# Minibinder interface with ribonuclease VapC

The target is the bacterial ribonuclease VapC.

Target sequence: MDEIEGLVLDASALLAYLQGEPGSEIVQAALAAGAVISIVNYAEVLSRLGDAGEDPVVAHQHLQEQGLIGGLLEIVPLTEDDAVAIARLRAATRGQGLSLGDRACLATGLRLGRAVLTADRSWAAVDSGIPVRVIRP

Starting binder sequence: NGGPGEPLTREQREEARKLVLELQEMLAKEKDPEKREIIKEAGKQARELLRTSREKARGENVDIEGQLRRYEAAKQAVAAL

A model of the two together, with the target as the first chain:
């Protein structure tokens, strides 16, 4: 069984791909390898697109039509075990100021045994118990 | 996995994902409406193939072989452009 397939994206990594930011090619490679995103982080992406003026319903429909959602990227639900991990990560990452969504991403990586991919360089210093890859120096 | 009626292999899934990416790039450049429809159809079939494979892997009663045939036909139509 192939249990390792792709990386877990946080919202910043997916946004970097969608907006063509530096490092987007690294995210594209992760999508080809079967990246996943937690439902919470996907909600964060839609929220940020909404802040930029795009109706979240329309944005979601476009991403499905393009083959990103439902094709390249799998959205995974959070579990009760993730809730516990998120809570434990709060203490472990107190000095880094990680949001609930950031900890959901890390918890998803921990549960799936997959590294996390992010555009946020501040994550390089986080000792979360799983590998974190940053798409930009 | 990978036999008749089985979910896609890792390699088959990766191939389908790469095709979706290539088709997105092609569609961004293509202006001919007829060619655009062929590209869009292939993207749809690749997405549906990936979804059907996940459903089959979860034990659902879905026609992975039929979806694979539709995907291959759409892929051939793009190759002919």
């Amino acid at each position: 069984m192939d249990e390792i397939e792709g990386l877990v994206l946080d919202a910043s990594a997916l946004l970097a791909y969608l907006q063509g930011e530096p490092g987007s090619e690294i995210v594209q490679a992760a999508l080809a390898a079967g990246a996943v995103i937690s439902i919470v982080n996907y909600a964060e992406v839609l929220s940020r697109l909404g802040d930029a003026g795009e109706d979240p319903v329309v944005a979601h429909q476009h991403l499905q039509e393009q083959g990103l959602i439902g094709g390249l990227l799998e959205i995974v639900p959070l579990t009760e075990d993730d809730a516990v991990a998120i809570a434990r990560l709060r203490a472990a990452t107190r000095g880094q100021g990680l949001s609930l969504g950031d900890r959901a991403c890390l918890a998803t990586g921990l549960r799936l045994g997959r590294a996390v991919l992010t555009a946020d360089r501040s994550w390089a210093a986080v000792d979360s118990g799983i590998p974190v890859r940053v798409i930009r120096p | 996995n990978g036999g008749p009626g089985e979910p896609l292999t890792r390699e088959q899934r990766e191939e389908a994902r790469k095709l979706v990416l290539e088709l997105q790039e092609m569609l961004a450049k293509e202006k001919d409406p007829e060619k655009r429809e062929i590209i869009k159809e292939a993207g749809k079939q690749a997405r549906e193939l990936l979804r059907t494979s996940r459903e089959k892997a979860r034990g659902e009663n879905v026609d992975i072989e039929g979806q694979l045939r539709r995907y291959e036909a759409a892929k051939q139509a793009v190759a002919a452009l």

Every structure and outcome here reflects how a computational model sees the interface, and none is a laboratory measurement.

## Binder helix 1 near the target's Leu72

The first trial makes p.Leu21Ile in helix 1 of the starting binder, which serves as the initial reference, and is predicted to leave binding about the same. Like leucine, isoleucine rests against the target's Gln28, Ala32 and Leu72, so this patch seems to accept either branching pattern. A hydrogen bond from binder Arg47 to the backbone of target Glu65 disappears without evident cost. Leu21 stays.

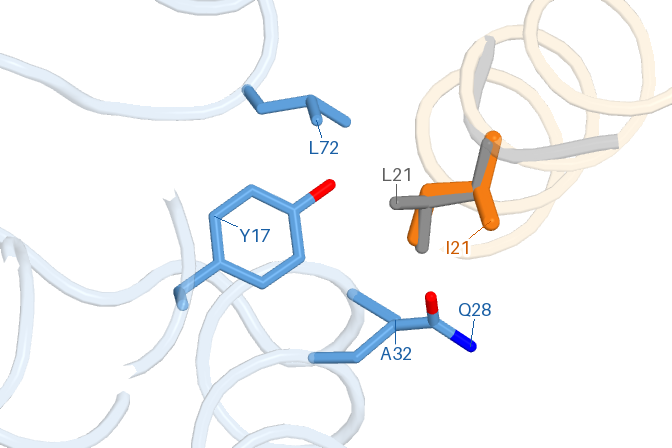
The p.Leu21Ile site, with the old side chain in gray, the new one in orange, and target residues Tyr17, Gln28, Ala32 and Leu72 in blue. Here and below, any dashes link polar atoms that lie close in one sampled model; some don't hold up in repeat predictions, and the text doesn't count them.

One position earlier, p.Val20Ile is predicted to boost binding. Valine touches Gly67 and Leu72 in a glycine-rich loop of the target, and isoleucine, one carbon larger, reaches Gly71 as well. Glycine leaves the backbone exposed for close approach, so the extra carbon probably improves the fit against the loop. Binder Arg47 again loses its bond to target Glu65. The Ile20 variant becomes the reference.

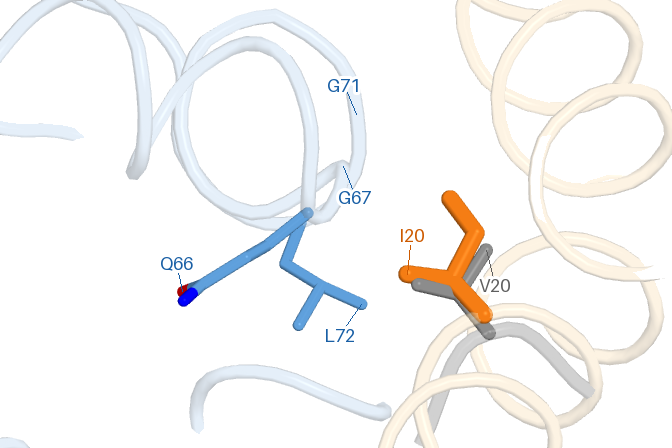
The p.Val20Ile substitution beside target residues Gln66, Gly67, Gly71 and Leu72.

## Binder helix 2, helix 3 and the N-terminal loop

In helix 2, p.Arg51Ile is predicted to boost binding greatly. The arginine has no lasting contact with the target, whereas isoleucine sits against the target's Gly70. Binder Arg47 also gains a hydrogen bond to the backbone of target Ile69. A compact nonpolar side chain appears to seat the helix on the loop better than a long, flexible, charged one. Ile51 joins Ile20 in the reference.

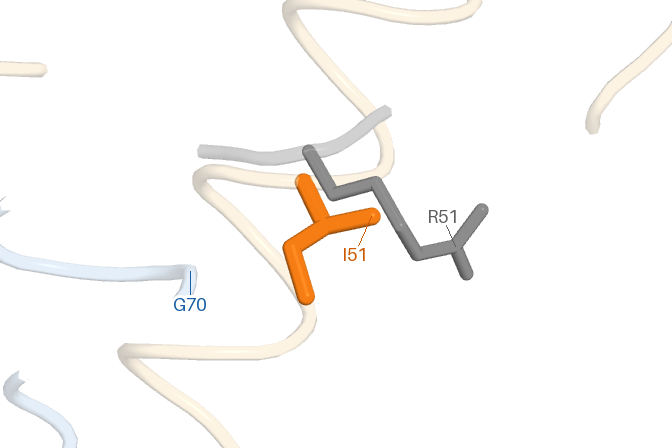
The p.Arg51Ile substitution next to the target's Gly70.

With p.Gln76Glu, in helix 3, predicted binding is essentially unchanged. Neither glutamine nor glutamate engages the target consistently, so the new negative charge has no evident partner to attract or repel. The reference keeps Gln76.

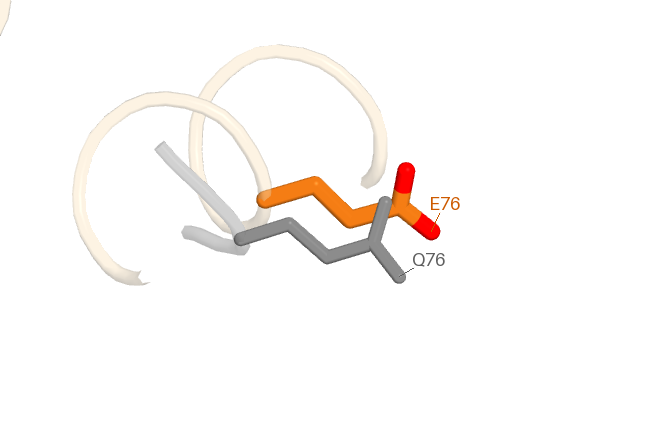
The p.Gln76Glu site, with no target residue near enough to be drawn.

Back in helix 2, p.Arg47Met is predicted to diminish binding sharply. The arginine hydrogen-bonds to the backbone of target Gln64 and Ile69 while lying against Gln64, Gly67 and Gly70. Methionine preserves that packing and extends it to target Gly71, but its side chain cannot donate hydrogen bonds. The likely lesson is that covering this surface does not make up for losing the polar bonds to its backbone. Arg47 is retained.

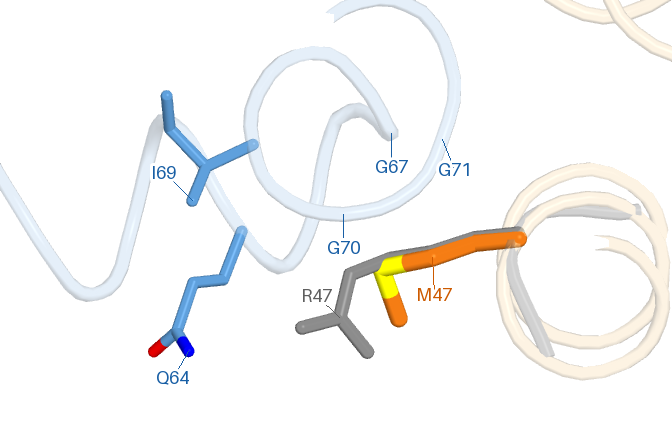
The p.Arg47Met substitution among target residues Gln64, Gly67, Ile69, Gly70 and Gly71.

The trial of p.Gly2Arg, in the binder's N-terminal loop, leaves predicted binding about where it was. Glycine makes no stable contact with the target, and arginine, despite its length and charge, makes none either. The substitution is not carried forward.

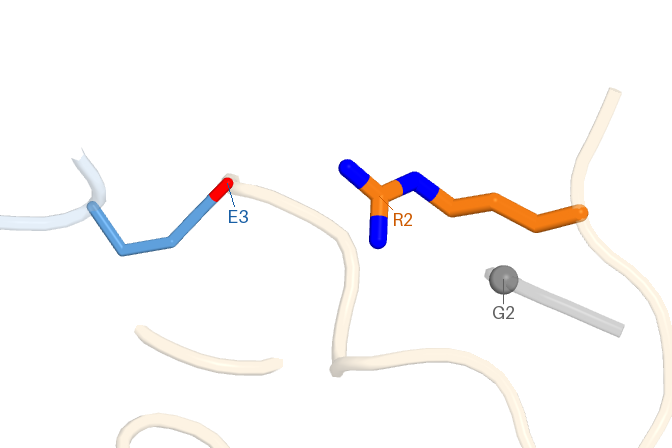
The p.Gly2Arg site and the target's Glu3, with the old binder overlaid on the new pose.

The helix 2 substitution p.Leu50His is predicted to diminish binding. Both side chains touch the target's Gly71, and the differences appear elsewhere. Binder Gln24 loses its hydrogen bond to the backbone of target Gln66, and binder Arg47 loses both its bond to the target's Gln64 backbone and its contact with Gly67. The flat, polar ring may shift how the binder sits on the loop. Leu50 stays.

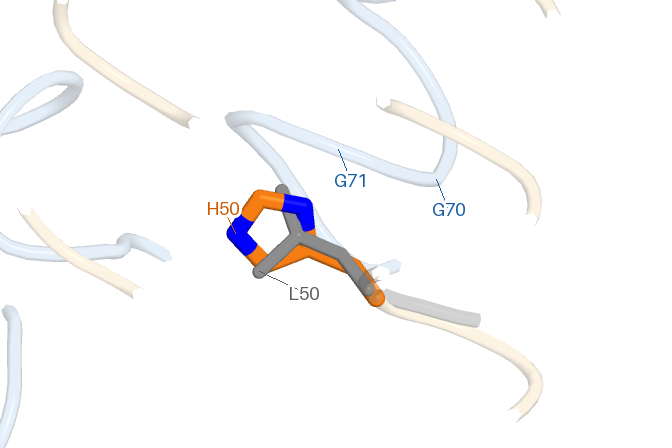
The p.Leu50His substitution beside the target's Gly70 and Gly71.

One turn further along, p.Arg54Ala is predicted to diminish binding by a wide margin. Arginine donates a hydrogen bond to the backbone of target Gly70 and leans on Glu74, in a target strand. Alanine has no persistent target contact, presumably because its methyl group offers neither the reach nor a hydrogen-bond donor. The reference keeps Arg54.

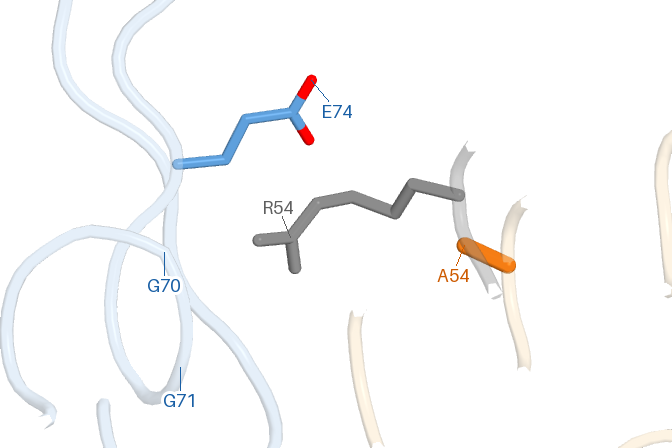
The p.Arg54Ala substitution with target residues Gly70, Gly71 and Glu74.

Earlier in the same helix, p.Gly43Ile is predicted to boost binding. Glycine has no regular contact with the target, while isoleucine reaches the target's Gln66. This added packing is a plausible cause. Replacing glycine also tends to steady a helix, although the trial cannot separate the two effects. The reference now carries p.Val20Ile/p.Gly43Ile/p.Arg51Ile.

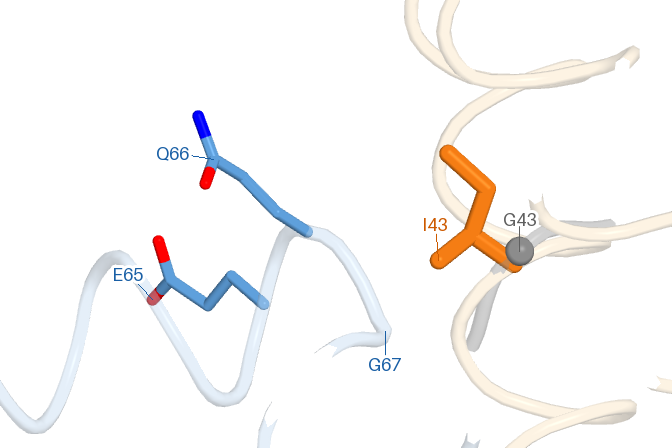
The p.Gly43Ile substitution near target residues Glu65, Gln66 and Gly67.

## The target-facing side of binder helix 1

Returning to position 20, p.Ile20Met is predicted to diminish binding. Methionine meets the same target residues as isoleucine, namely Gly67, Gly71 and Leu72, so the contacts alone do not explain the result. One possibility is that the flexible, unbranched chain fits less snugly than the stiffer, branched one. Ile20 remains.

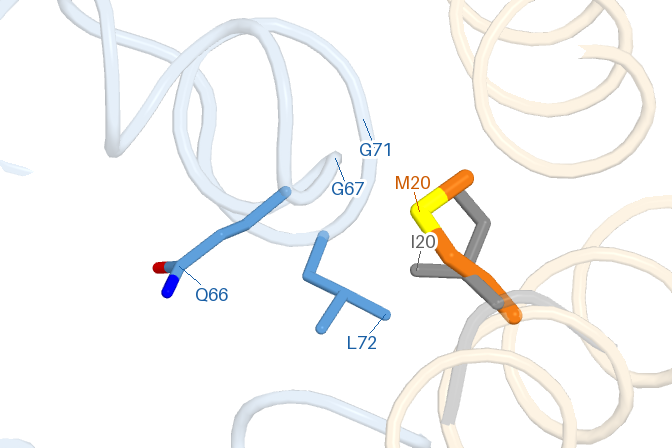
The p.Ile20Met substitution with target residues Gln66, Gly67, Gly71 and Leu72.

A turn away, p.Gln24Phe is predicted to diminish binding severely. The glutamine amide hydrogen-bonds to the target's Tyr17 and to the backbone of its Gln66. Phenylalanine can form neither bond and simply lies against Gln66. Binder Arg54 also loses a hydrogen bond that it makes to the backbone of target Gly71 in the current reference. This site appears to need a polar partner more than nonpolar bulk, and Gln24 is kept.

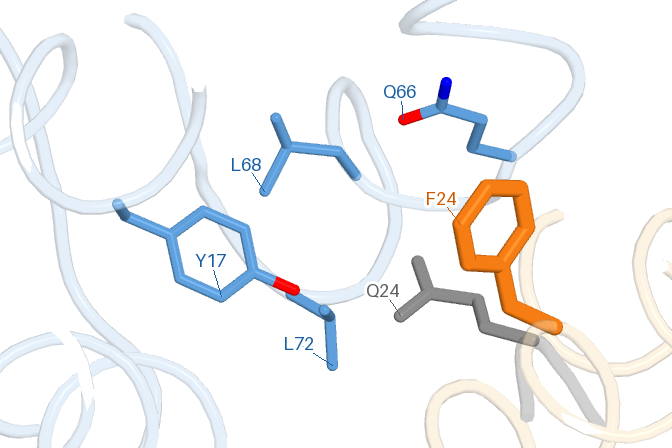
The p.Gln24Phe substitution among target residues Tyr17, Gln66, Leu68 and Leu72.

The trial of p.Ile20Gln is predicted to diminish binding greatly. Glutamine still touches the target's Gly67 and Leu72 but no longer Gly71, and its amide gains no hydrogen bond to the target. Valine also misses Gly71, so polarity is a likely further cost here. Taken together, the variants suggest that position 20 favors a nonpolar, branched side chain long enough to reach that glycine. The reference keeps isoleucine.

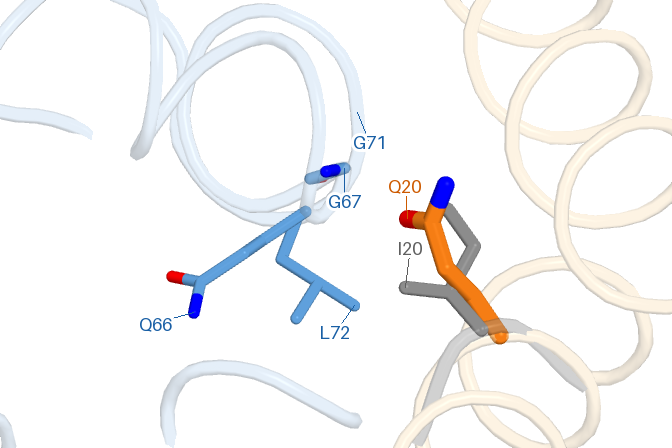
The p.Ile20Gln substitution beside target residues Gln66, Gly67, Gly71 and Leu72.

Nearer the start of the helix, p.Arg17Phe is predicted to diminish binding steeply. In the reference, the arginine hydrogen-bonds to the backbone of target Ala32 and Ala33, and lies against both as well as Gly34 and Leu72. These alanines end a target helix, where exposed carbonyls generally suit a positively charged donor. The variant cannot be placed on the target with confidence, so its contacts are unknown and the loss of those bonds is only a tentative explanation. Arg17 stays.

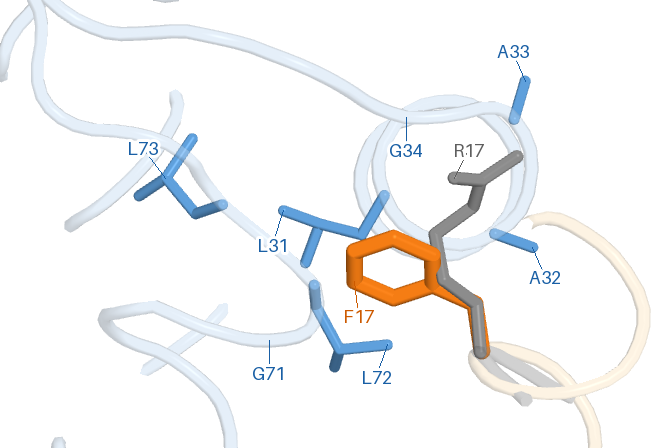
The p.Arg17Phe variant overlaid on the reference's pose, with target residues including Ala32, Ala33, Gly34 and Leu72.

## The C-terminal part of binder helix 2

Tried again, now in a reference containing Ile43, p.Leu50His is predicted to diminish binding. Leucine rests on the target's Gly71, but this time histidine touches the target's Glu5 and Ala33 and hydrogen-bonds to the backbone of Ala32. That patch otherwise faces binder helix 1, which suggests that the binder has moved. Binder Arg54 loses its bond to the target's Gly71 backbone and its salt bridge with Glu74. In both trials, histidine seems to disturb polar contacts beyond its own position. Leu50 is retained.

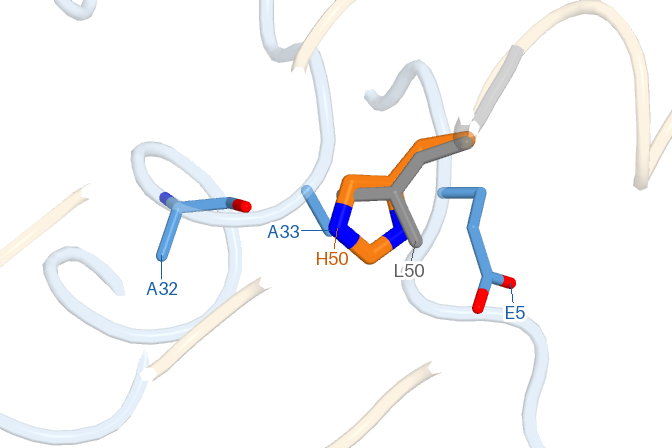
The p.Leu50His site with target residues Glu5, Ala32 and Ala33, the old binder overlaid on the new pose.

The substitution p.Arg54Leu is predicted to diminish binding sharply. Here the arginine hydrogen-bonds to the backbone of target Gly70 and Gly71, and lies against Glu74 in a salt bridge. With leucine, the binder is modelled in a different pose, and position 54 touches the target's Gln66 instead. Since alanine and leucine both fare poorly, nonpolar bulk seems unable to stand in for arginine's reach, charge and hydrogen bonding. Arg54 stays.

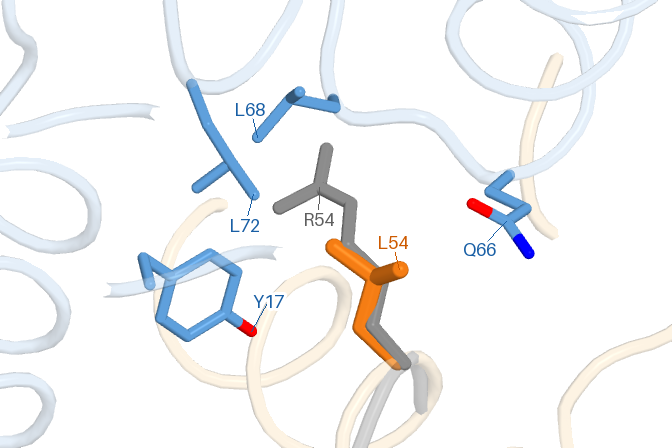
The p.Arg54Leu site with target residues Tyr17, Gln66, Leu68 and Leu72, the old binder overlaid on the new pose.

At position 51, p.Ile51His is predicted to diminish binding. Isoleucine sits against the target's Gly70, which histidine only grazes. Binder Ile20 also loses contact with target Gly71, and binder Arg47 loses its packing against target Gln64. Neither histidine nor the original arginine settles on Gly70, pointing to a preference for an aliphatic side chain here. The reference keeps Ile51.

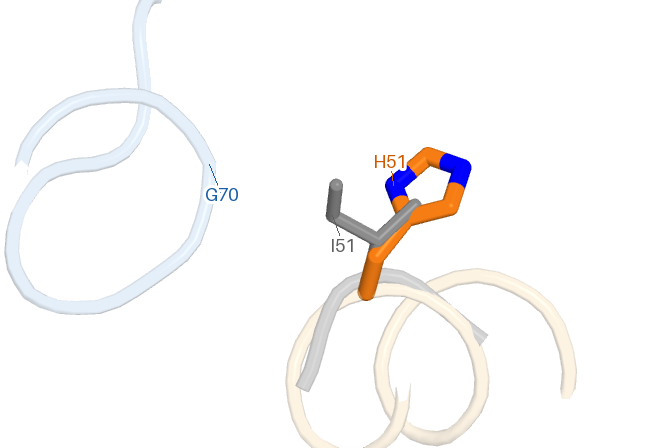
The p.Ile51His substitution next to the target's Gly70.

## Lysine positions on binder helices 2 and 1

In helix 2, p.Lys40Arg makes no appreciable difference to predicted binding. The positive charge is preserved, and neither side chain holds a contact with the target, so arginine's extra hydrogen-bonding capacity apparently goes unused. Lys40 remains.

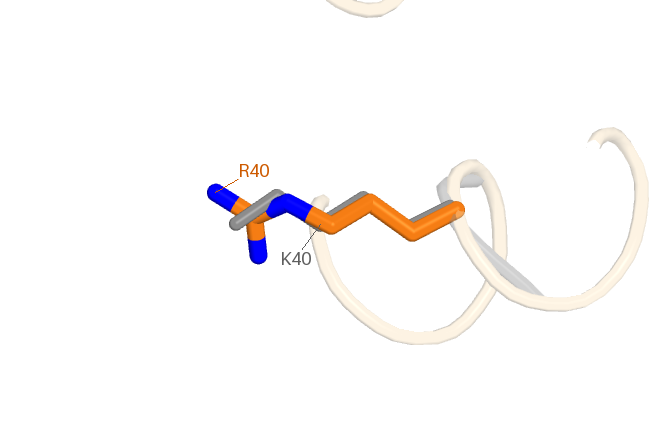
The p.Lys40Arg site, where no target residue lies close enough to be shown.

In helix 1, p.Lys18Leu is predicted to leave binding much as it is. Lysine has no sustained target contact, and leucine merely brushes the target's Ala32. So marginal a touch probably buries too little surface to matter, and the substitution is not adopted.

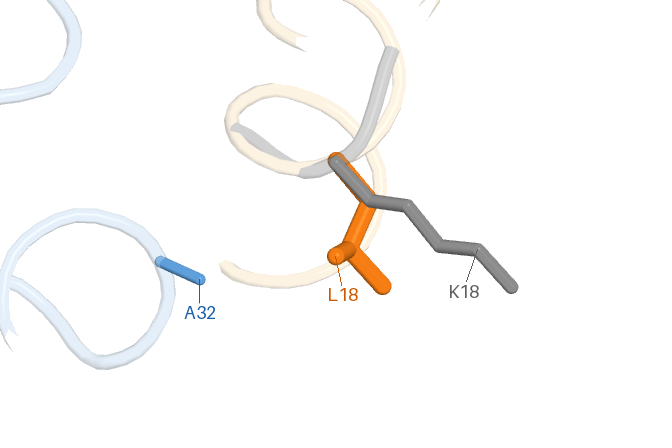
The p.Lys18Leu substitution near the target's Ala32.

## The interface as a whole

The best design in the series is p.Val20Ile/p.Gly43Ile/p.Arg51Ile. Together these substitutions are predicted to boost binding greatly over the starting binder, and the interface is modelled with confidence.

Final binder sequence: NGGPGEPLTREQREEARKLILELQEMLAKEKDPEKREIIKEAIKQARELLITSREKARGENVDIEGQLRRYEAAKQAVAAL

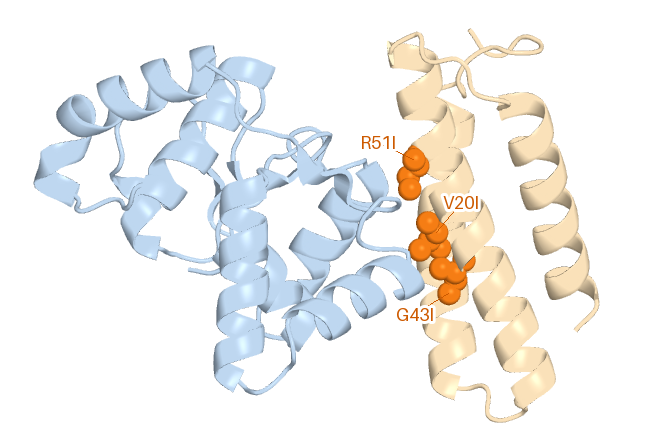
The whole final complex, with the target in pale blue, the binder in pale orange, and the side chains that differ from the start as orange spheres.

The predictions favor a binder that uses helices 1 and 2 to cover the target from Gln64 to Glu74. This glycine-rich stretch exposes much of its backbone, and it appears to want hydrogen-bond donors alongside closely fitting aliphatic side chains.

On the polar side, the predictions favor binder Arg47 for the backbone of target Gln64 and Ile69, and binder Arg54 for the backbone of target Gly70 and Gly71 and the charge of Glu74. Binder Gln24 links the target's Tyr17 and Gln66, while binder Arg17 meets the target helix end at Ala32 and Ala33. Every nonpolar replacement tried at these positions is predicted to diminish binding greatly, though other polar residues are untested.

For packing, the predictions favor binder Ile20 against target Gly67, Gly71 and Leu72, Ile43 against target Gln66, Leu50 against target Gly71, and Ile51 against target Gly70. Binder position 21 accepts leucine or isoleucine. Near the target's Glu5, binder Arg10 forms a salt bridge and binder Glu14 brings a like charge close, but no trial tests either. The substitutions tried at binder positions 2, 18, 40 and 76, which have little or no target contact, make little predicted difference.

The predictions therefore favor keeping the backbone-bonding arginines and glutamine, with branched aliphatic residues around them, and avoiding methionine or glutamine at binder position 20, histidine at 50 or 51, arginine at 51, and any trade of those hydrogen bonds for nonpolar contact alone.